# Reshaping a minibinder against phosphinothricin N-acetyltransferase

The binder covered a surface of phosphinothricin N-acetyltransferase formed by a glycine-rich loop and a neighbouring helix. The loop offered exposed backbone, while the helix presented small alanine and glycine residues with arginines nearby. All structures and binding effects described here were computed, not measured.

Target sequence: MPEFTIRAAAAADVPAVTAIYGHHVLHGTGTFETLAPDEAEMLHRLQEVQSRGLPWLVAVRGQEIIGYAYANWFRAREAFRFTVEDSIYIAPNGLRQGVGGQLLDALIDSCTRSGMRQMLAVIGDSANAGSIGLHRARGFEELGRMSAVGWKFDRWLDVVFMQRALGAGAETSPI

Starting binder, 74 residues: SEEDEAVDEAVEIFLKSDGLDENELAVELLKAPKTKKQLRRVYKKMGFSDSFVDSLFEELAKNGNEELKEVLKQ

In silico complex, binder last:
């Protein structure tokens, strides 16, 4: 019996999502944002993802949100409309339970069903073995790195790019 | 066999440890393997090169907790 379940996010989840993201903004390198967004901004981001028909998922233990993940367009350009980037954030009390892997599996499945053909991960920093290893275990391959492109915590941070195909990938037309 | 079991256990720990920073991850992995050589094998099984692991261990030796620093002296 799983200790947690995964479901689509609702507006009522925004306070928890905001708190989780704020923790990572203030204390981690998995995001290069440096000022934690408020609930109004996070609600807007949730609505944007969902208005595009893309998933925003939460992991729930009892009544508590212990992690979330979403996929969004890699770039807002017409030619990129079948390519998404994943974002995954785990609450401190949700760590060490495989929540990130289960959220990523659910994102891959949801985006595949929605007709997406490629998924990217943009991982900060290059020392982030946990995120890199997690994605590699789910079929992502490293494309490369951008050295010293972020500045946070008084140090330079790298970005690691990873990619996997979804569904038929490039083998068939998406239209 | 016992050494291999510890490494395999740590790989499972690795896969469940998303959201940890690199220091926290390495400390968590030490719940099973107890040597620098074993710890390297865990990262190698996760697909990381020796050069990546060398750089990581160098950083952790400066910034890790005392148990981690002791293991990395080996």
């Amino acid at each position: 019996m799983p200790e947690f379940t995964i479901r689509a996010a609702a507006a009522a989840d925004v306070p928890a999502v905001t708190a989780i993201y704020g923790h990572h903004v203030l204390h981690g390198t998995g995001t290069f944002e440096t000022l934690a967004p408020d609930e109004a901004e996070m609600l807007h981001r949730l609505q944007e993802v969902q208005s595009r028909g893309l998933p925003w998922l939460v992991a729930v233990r009892g009544q508590e949100i212990i992690g979330y993940a979403y996929a969004n367009w890699f770039r807002a350009r017409e030619a990129f409309r079948f390519t998404v980037e994943d974002s995954i954030y785990i609450a401190p009390n949700g760590l060490r339970q495989g929540v990130g892997g289960q959220l990523l599996d659910a994102l891959i499945d949801s985006c595949t069903r929605s007709g997406m053909r490629q998924m990217l991960a943009v991982i900060g920093d290059s020392a982030n073995a946990g995120s890199i290893g997690l994605h590699r275990a789910r079929g992502f391959e490293e494309l490369g790195r951008m050295s010293a492109v972020g500045w946070k915590f008084d140090r330079w941070l790298d970005v690691v790019f990873m990619q996997r195909a979804l569904g038929a990938g490039a083998e068939t037309s998406p239209i | 066999s016992e050494e291999d079991e510890a490494v395999d256990e740590a790989v499972e720990i690795f896969l469940k440890s998303d959201g940890l920073d690199e220091n926290e991850l390495a400390v968590e992995l030490l719940k099973a393997p107890k040597t620098k050589k074993q710890l390297r094998r865990v990262y190698k099984k996760m697909g990381f090169s020796d050069s990546f692991v060398d750089s990581l261990f160098e950083e952790l030796a400066k910034n890790g907790n005392e148990e981690l620093k002791e293991v990395l002296k080996q």

In the starting model, binder Phe14, Leu25, Tyr43, Phe48 and Phe52 surrounded target Ala129. Binder Lys16 made backbone hydrogen bonds with the target loop from Arg96 to Gly98, and binder Glu28 formed a salt bridge with Arg96. This design served as the first lead.

## Trial 1: p.Phe14Arg and p.Phe52Val

The thing to know about p.Phe14Arg with p.Phe52Val was that the pair greatly weakened the predicted interaction. Phe14, in binder helix 1, had covered target Ala129, Gly130 and Gly133, while Phe52 met Ala129 from helix 4. The variant could not be placed reliably. Adding charge and removing two rings probably disrupted this nonpolar cluster, and the starting design remained the current lead.

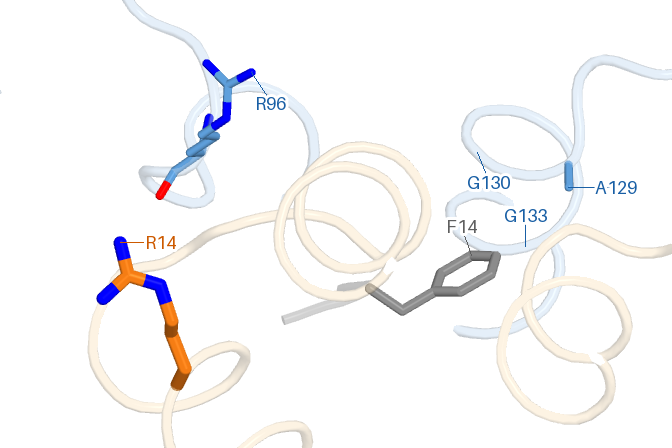
The p.Phe14Arg change overlaid on the earlier pose, with the old side chain gray, the new one orange, and target Arg96, Ala129, Gly130 and Gly133 blue. In every panel, a dashed line is a polar contact in that particular model; a bond that most other predictions lack is treated as absent in the text.

## Trial 2: p.Phe52Tyr

For p.Phe52Tyr, the binding prediction was favorable. Where phenylalanine had rested on target Ala129, tyrosine lay against target Ser126 and hydrogen-bonded to its backbone. The hydroxyl apparently supplied a polar anchor without sacrificing the ring. This variant became the current lead.

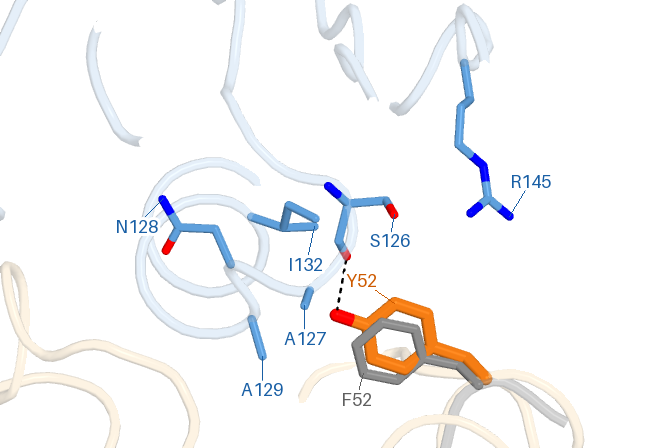
The p.Phe52Tyr change with target Ser126 through Ala129, Ile132 and Arg145.

## Trial 3: p.Phe48Trp

Within the binder, p.Phe48Trp sharply decreased predicted affinity. Phe48 had reached from a loop onto target Ala129, Ile132 and Gly133, but tryptophan yielded no dependable complex. The larger indole may not have fitted so close to the target helix. Phe48 was retained.

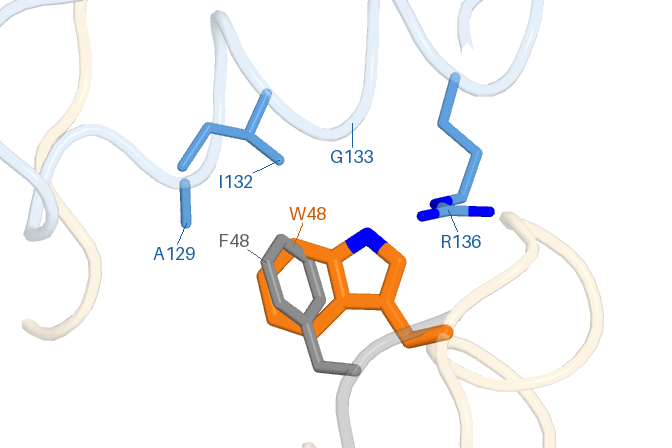
The p.Phe48Trp change with target Ala129, Ile132, Gly133 and Arg136.

## Trial 4: p.Leu20Trp and p.Asp21Asn

Together, p.Leu20Trp and p.Asp21Asn greatly weakened the modelled interaction. In the loop after binder helix 1, Leu20 had leaned on target Leu95 and Arg96, while Asp21 had no consistent target partner. The variant's placement was uncertain. Added bulk or lost charge could have disturbed the loop, and neither change was kept.

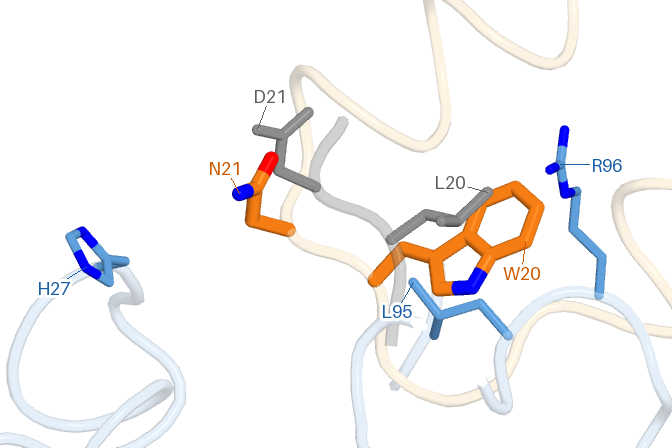
The p.Leu20Trp and p.Asp21Asn changes with target His27, Leu95 and Arg96.

## Trial 5: p.Tyr52Glu

The computed effect of p.Tyr52Glu on binding was unfavorable. Glutamate exchanged tyrosine's contacts with target Ser126 for salt bridges to target Arg136 and Arg145, but also approached the target's negatively charged Glu142. A backbone hydrogen bond to Arg136 shifted from binder Met46 to Gly47. Repulsion and the loss of the ring plausibly outweighed the new charge pairs, so Tyr52 stayed.

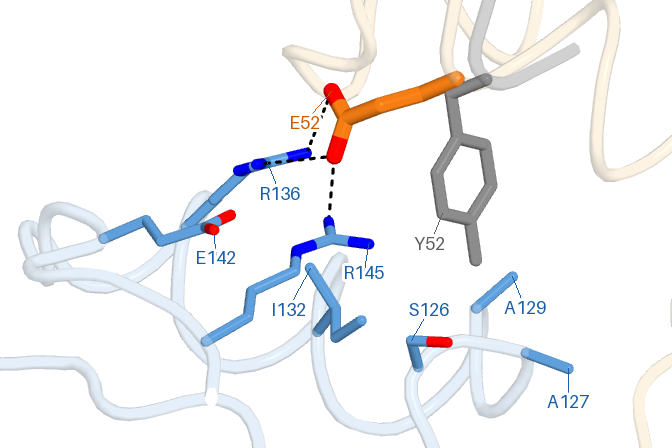
The p.Tyr52Glu change with target residues including Ser126, Arg136, Glu142 and Arg145.

## Trial 6: p.Leu20Trp and p.Asn23Glu

Introducing p.Leu20Trp and p.Asn23Glu lowered the binder's expected affinity substantially. Leu20 had contacted target Leu95 and Arg96, whereas Asn23, in helix 2, had no stable contact with the target. With no trustworthy bound arrangement, the effects of the two changes could not be separated. Both were discarded.

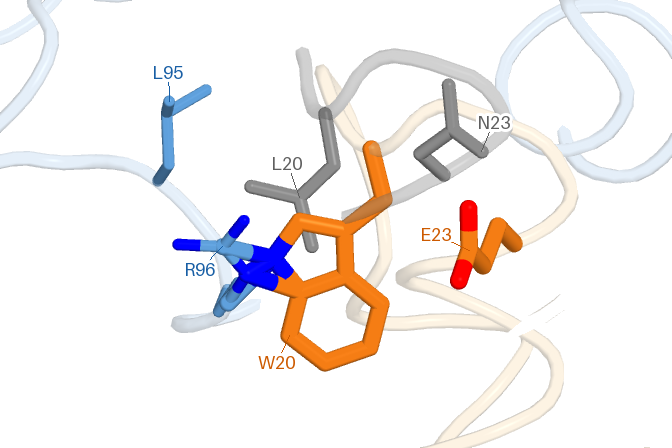
The p.Leu20Trp and p.Asn23Glu changes with target Leu95 and Arg96.

## Trial 7: p.Leu15Phe

The main finding for p.Leu15Phe was a much weaker predicted interaction. Leu15, in binder helix 1, had only grazed target Leu134, Ala137 and Arg138. With phenylalanine the binder found no convincing position, perhaps because the rigid ring needed more room than was available. The current lead kept Leu15.

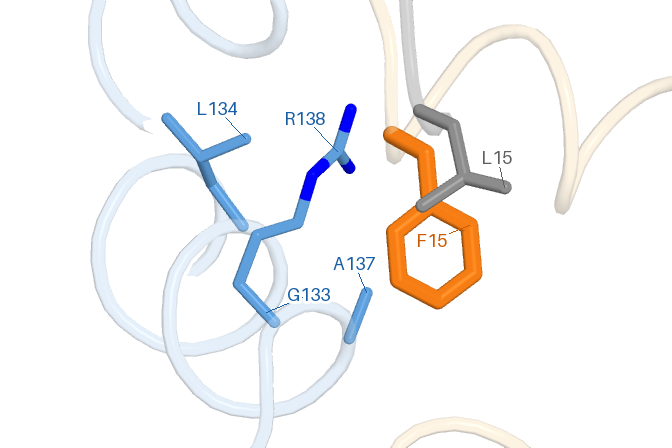
The p.Leu15Phe change with target Gly133, Leu134, Ala137 and Arg138.

## Trial 8: p.Asp18Pro and p.Glu22Val

For p.Asp18Pro with p.Glu22Val, the binding prediction was strongly unfavorable. Binder loop residue Asp18 had sat against target Ile90 and Val99 and hydrogen-bonded to the backbone of Gly100. Glu22, in binder helix 2, had touched target Ala127. No reliable complex emerged, and the pair was dropped. Aspartate suits exposed backbone amides, so its loss was a plausible cause, although valine may also have contributed.

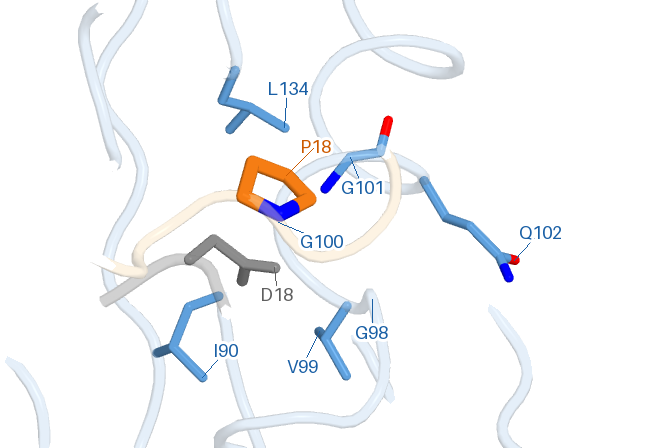
The p.Asp18Pro change overlaid on the earlier pose, with target residues including Ile90, Val99 and Gly100.

## Trial 9: p.Leu25Phe

Within the binder, p.Leu25Phe greatly decreased computed affinity. Leu25 had met target Ala129 from helix 2, and its replacement left the binding position unresolved. Another ring may have crowded the aromatic side chains already gathered there. Leu25 was retained.

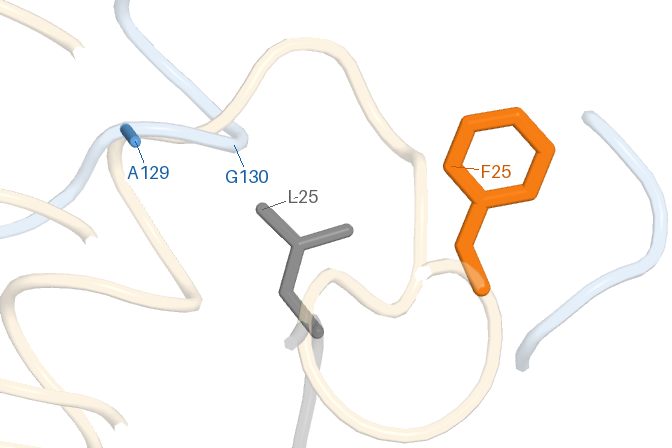
The p.Leu25Phe change overlaid on the earlier pose, with target Ala129 and Gly130.

## Trial 10: p.Phe14Gly and p.Lys16Tyr

Combining p.Phe14Gly and p.Lys16Tyr severely weakened the predicted interaction. From binder helix 1, Phe14 had covered the target helix around Gly130, while Lys16 had bonded to the target loop's backbone. The variant had no credible placement and was set aside. Glycine removed the ring and can loosen a helix, making it a likely contributor, though its effect was not isolated.

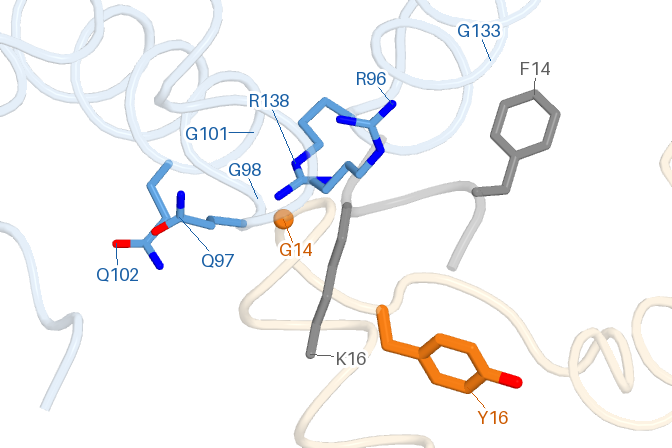
The p.Lys16Tyr and p.Phe14Gly changes overlaid on the earlier pose, with target residues including Arg96, Gln97, Gly98 and Gly133.

## Trial 11: p.Phe14Val and p.Glu22Asp

The modelled effect of p.Phe14Val with p.Glu22Asp was strongly unfavorable. Both shortened side chains that had reached the target, Phe14 at Ala129, Gly130 and Gly133, and Glu22 at Ala127. New contacts could not be assigned with confidence, and the current lead stood. Every replacement of Phe14 had now fared poorly, suggesting a need for its broad ring, although each came with a second change.

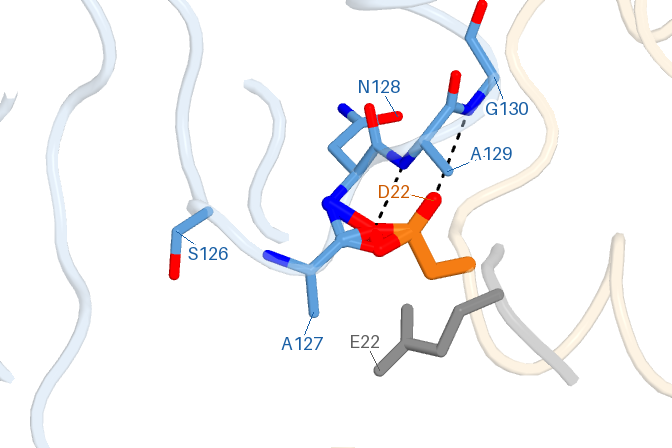
The p.Glu22Asp change with target Ser126 through Gly130.

## Trial 12: p.Gly19Leu and p.Pro33Ile

The binder loop changes p.Gly19Leu and p.Pro33Ile increased predicted affinity. Gly19 had merely brushed target Leu95, whereas leucine settled against target Ile88, Ser131 and Leu134. Binder Ser17 also gained a backbone hydrogen bond with target Arg96. Position 33 had no lasting target contact before or after, so leucine's nonpolar packing was the likelier explanation, though unproven. Both changes entered the current lead.

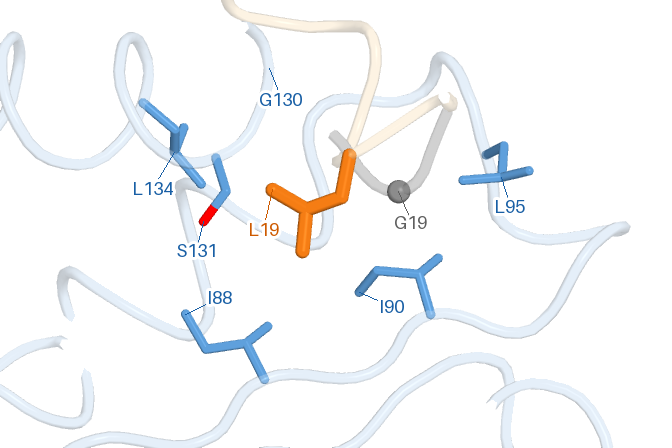
The p.Gly19Leu change with target residues including Ile88, Leu95, Ser131 and Leu134.

## Trial 13: p.Tyr43Val and p.Gly47Lys

The point to note about p.Tyr43Val with p.Gly47Lys was a far weaker computed interaction. Tyr43, in binder helix 3, had contacted target Ala129, and loop residue Gly47 had lightly touched target Arg136. The variant lacked a dependable bound structure. Valine may have left a gap, while lysine may have strained the turn or repelled Arg136. Neither was carried forward.

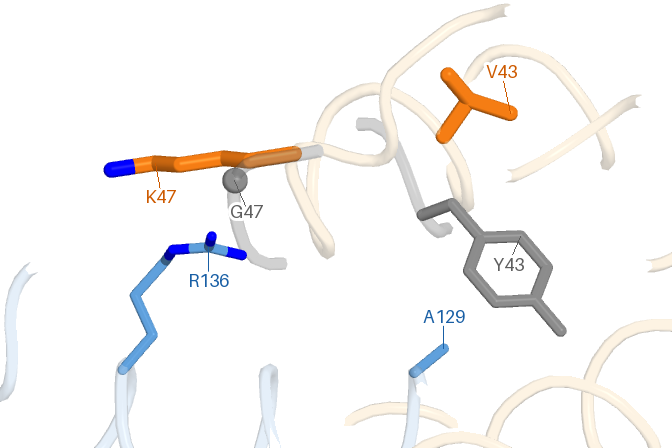
The p.Tyr43Val and p.Gly47Lys changes overlaid on the earlier pose, with target Ala129 and Arg136.

## Trial 14: p.Leu15Met and p.Lys16Met

For p.Leu15Met with p.Lys16Met, the binding prediction was unfavorable. Met15 rested on target Ala137, which leucine had only skimmed. Met16 preserved the backbone bonds to target Gln97 and Gly98 and added packing against Gln97, while binder Tyr52 gained contact with target Ile132. These extra contacts did not explain the decline. The current lead was unchanged.

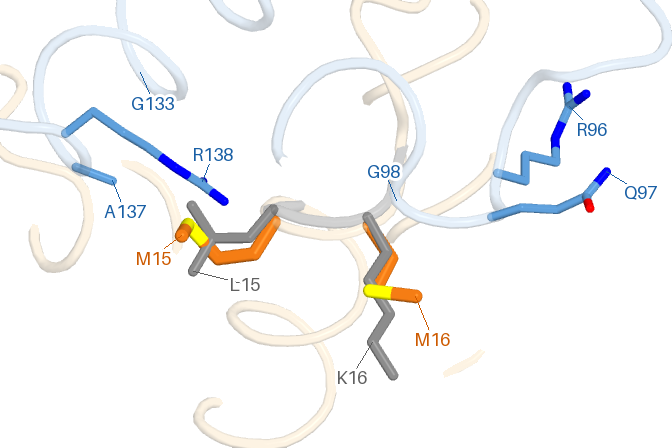
The p.Lys16Met and p.Leu15Met changes with target residues including Gln97, Gly98 and Ala137.

## Trial 15: p.Leu20Trp and p.Val27Ile

Within the binder, p.Leu20Trp and p.Val27Ile greatly increased predicted affinity, and both were kept. Leu20 had lain on target Leu95 and Arg96, but tryptophan covered target Asn128, Gly130 and Ser131. Position 27, in helix 2, made no steady contact in either form. Binder Asp18 lost its packing on target Leu95 and its hydrogen bonds to the backbone of Arg96 and Gln97.

The flat indole plausibly suited the small residues at the start of the target helix. Yet the same change had fared very poorly in trials 4 and 6. Leu19 may since have repositioned the binder loop, or the different accompanying changes may have decided the outcomes.

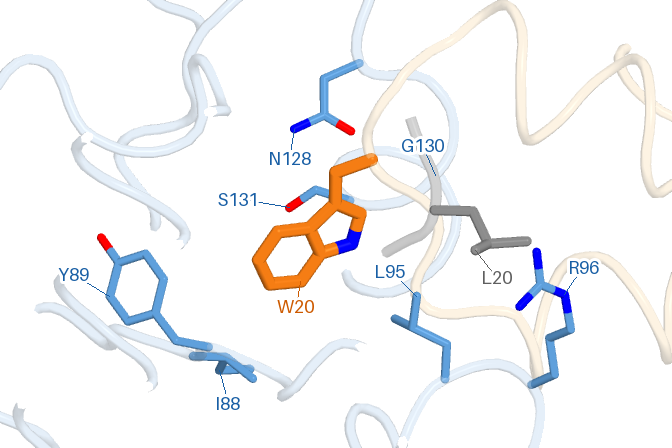
The p.Leu20Trp change with target residues including Leu95, Arg96, Asn128, Gly130 and Ser131.

## The final design and the target's preferences

The best design came from trial 15 and carried p.Gly19Leu, p.Leu20Trp, p.Val27Ile, p.Pro33Ile and p.Phe52Tyr. Its predicted binding was far better than that of the start, and its interface was modelled confidently. In this complex, binder Leu19 lay against target Arg96, and binder Tyr52 kept its bond to target Ser126 while touching Ala129 and Arg145.

Final binder: SEEDEAVDEAVEIFLKSDLWDENELAIELLKAIKTKKQLRRVYKKMGFSDSYVDSLFEELAKNGNEELKEVLKQ

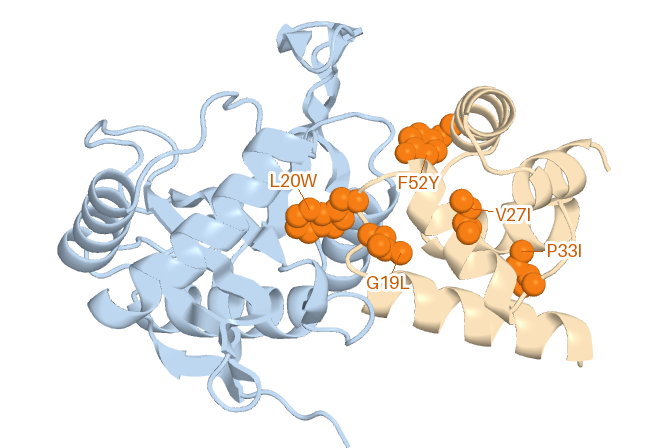
The whole final complex, with the target pale blue, the binder pale orange, and side chains that differ from the start as orange spheres.

The predictions favored a closely fitted, largely aromatic cover over target Ala129, Gly130 and Gly133, supplied by binder Phe14, Leu25, Tyr43 and Phe48. At binder position 52 they preferred a ring that could also hydrogen-bond. Along the target's glycine-rich loop, the favored design used backbone bonds from binder Lys16 and Ser17, a short polar side chain at Asp18, and a salt bridge from Glu28. Leucine at binder position 19 and tryptophan at 20 were favored in combination, alongside isoleucines at 27 and 33 whose roles remained unresolved.

The predictions disfavored bulkier aromatics at binder positions 15, 25 and 48, glutamate at 52, and paired changes that removed Phe14, Asp18 or Tyr43. Overall, they appeared to reward close fit and hydrogen bonds to the target backbone more than extra contacts or salt bridges alone.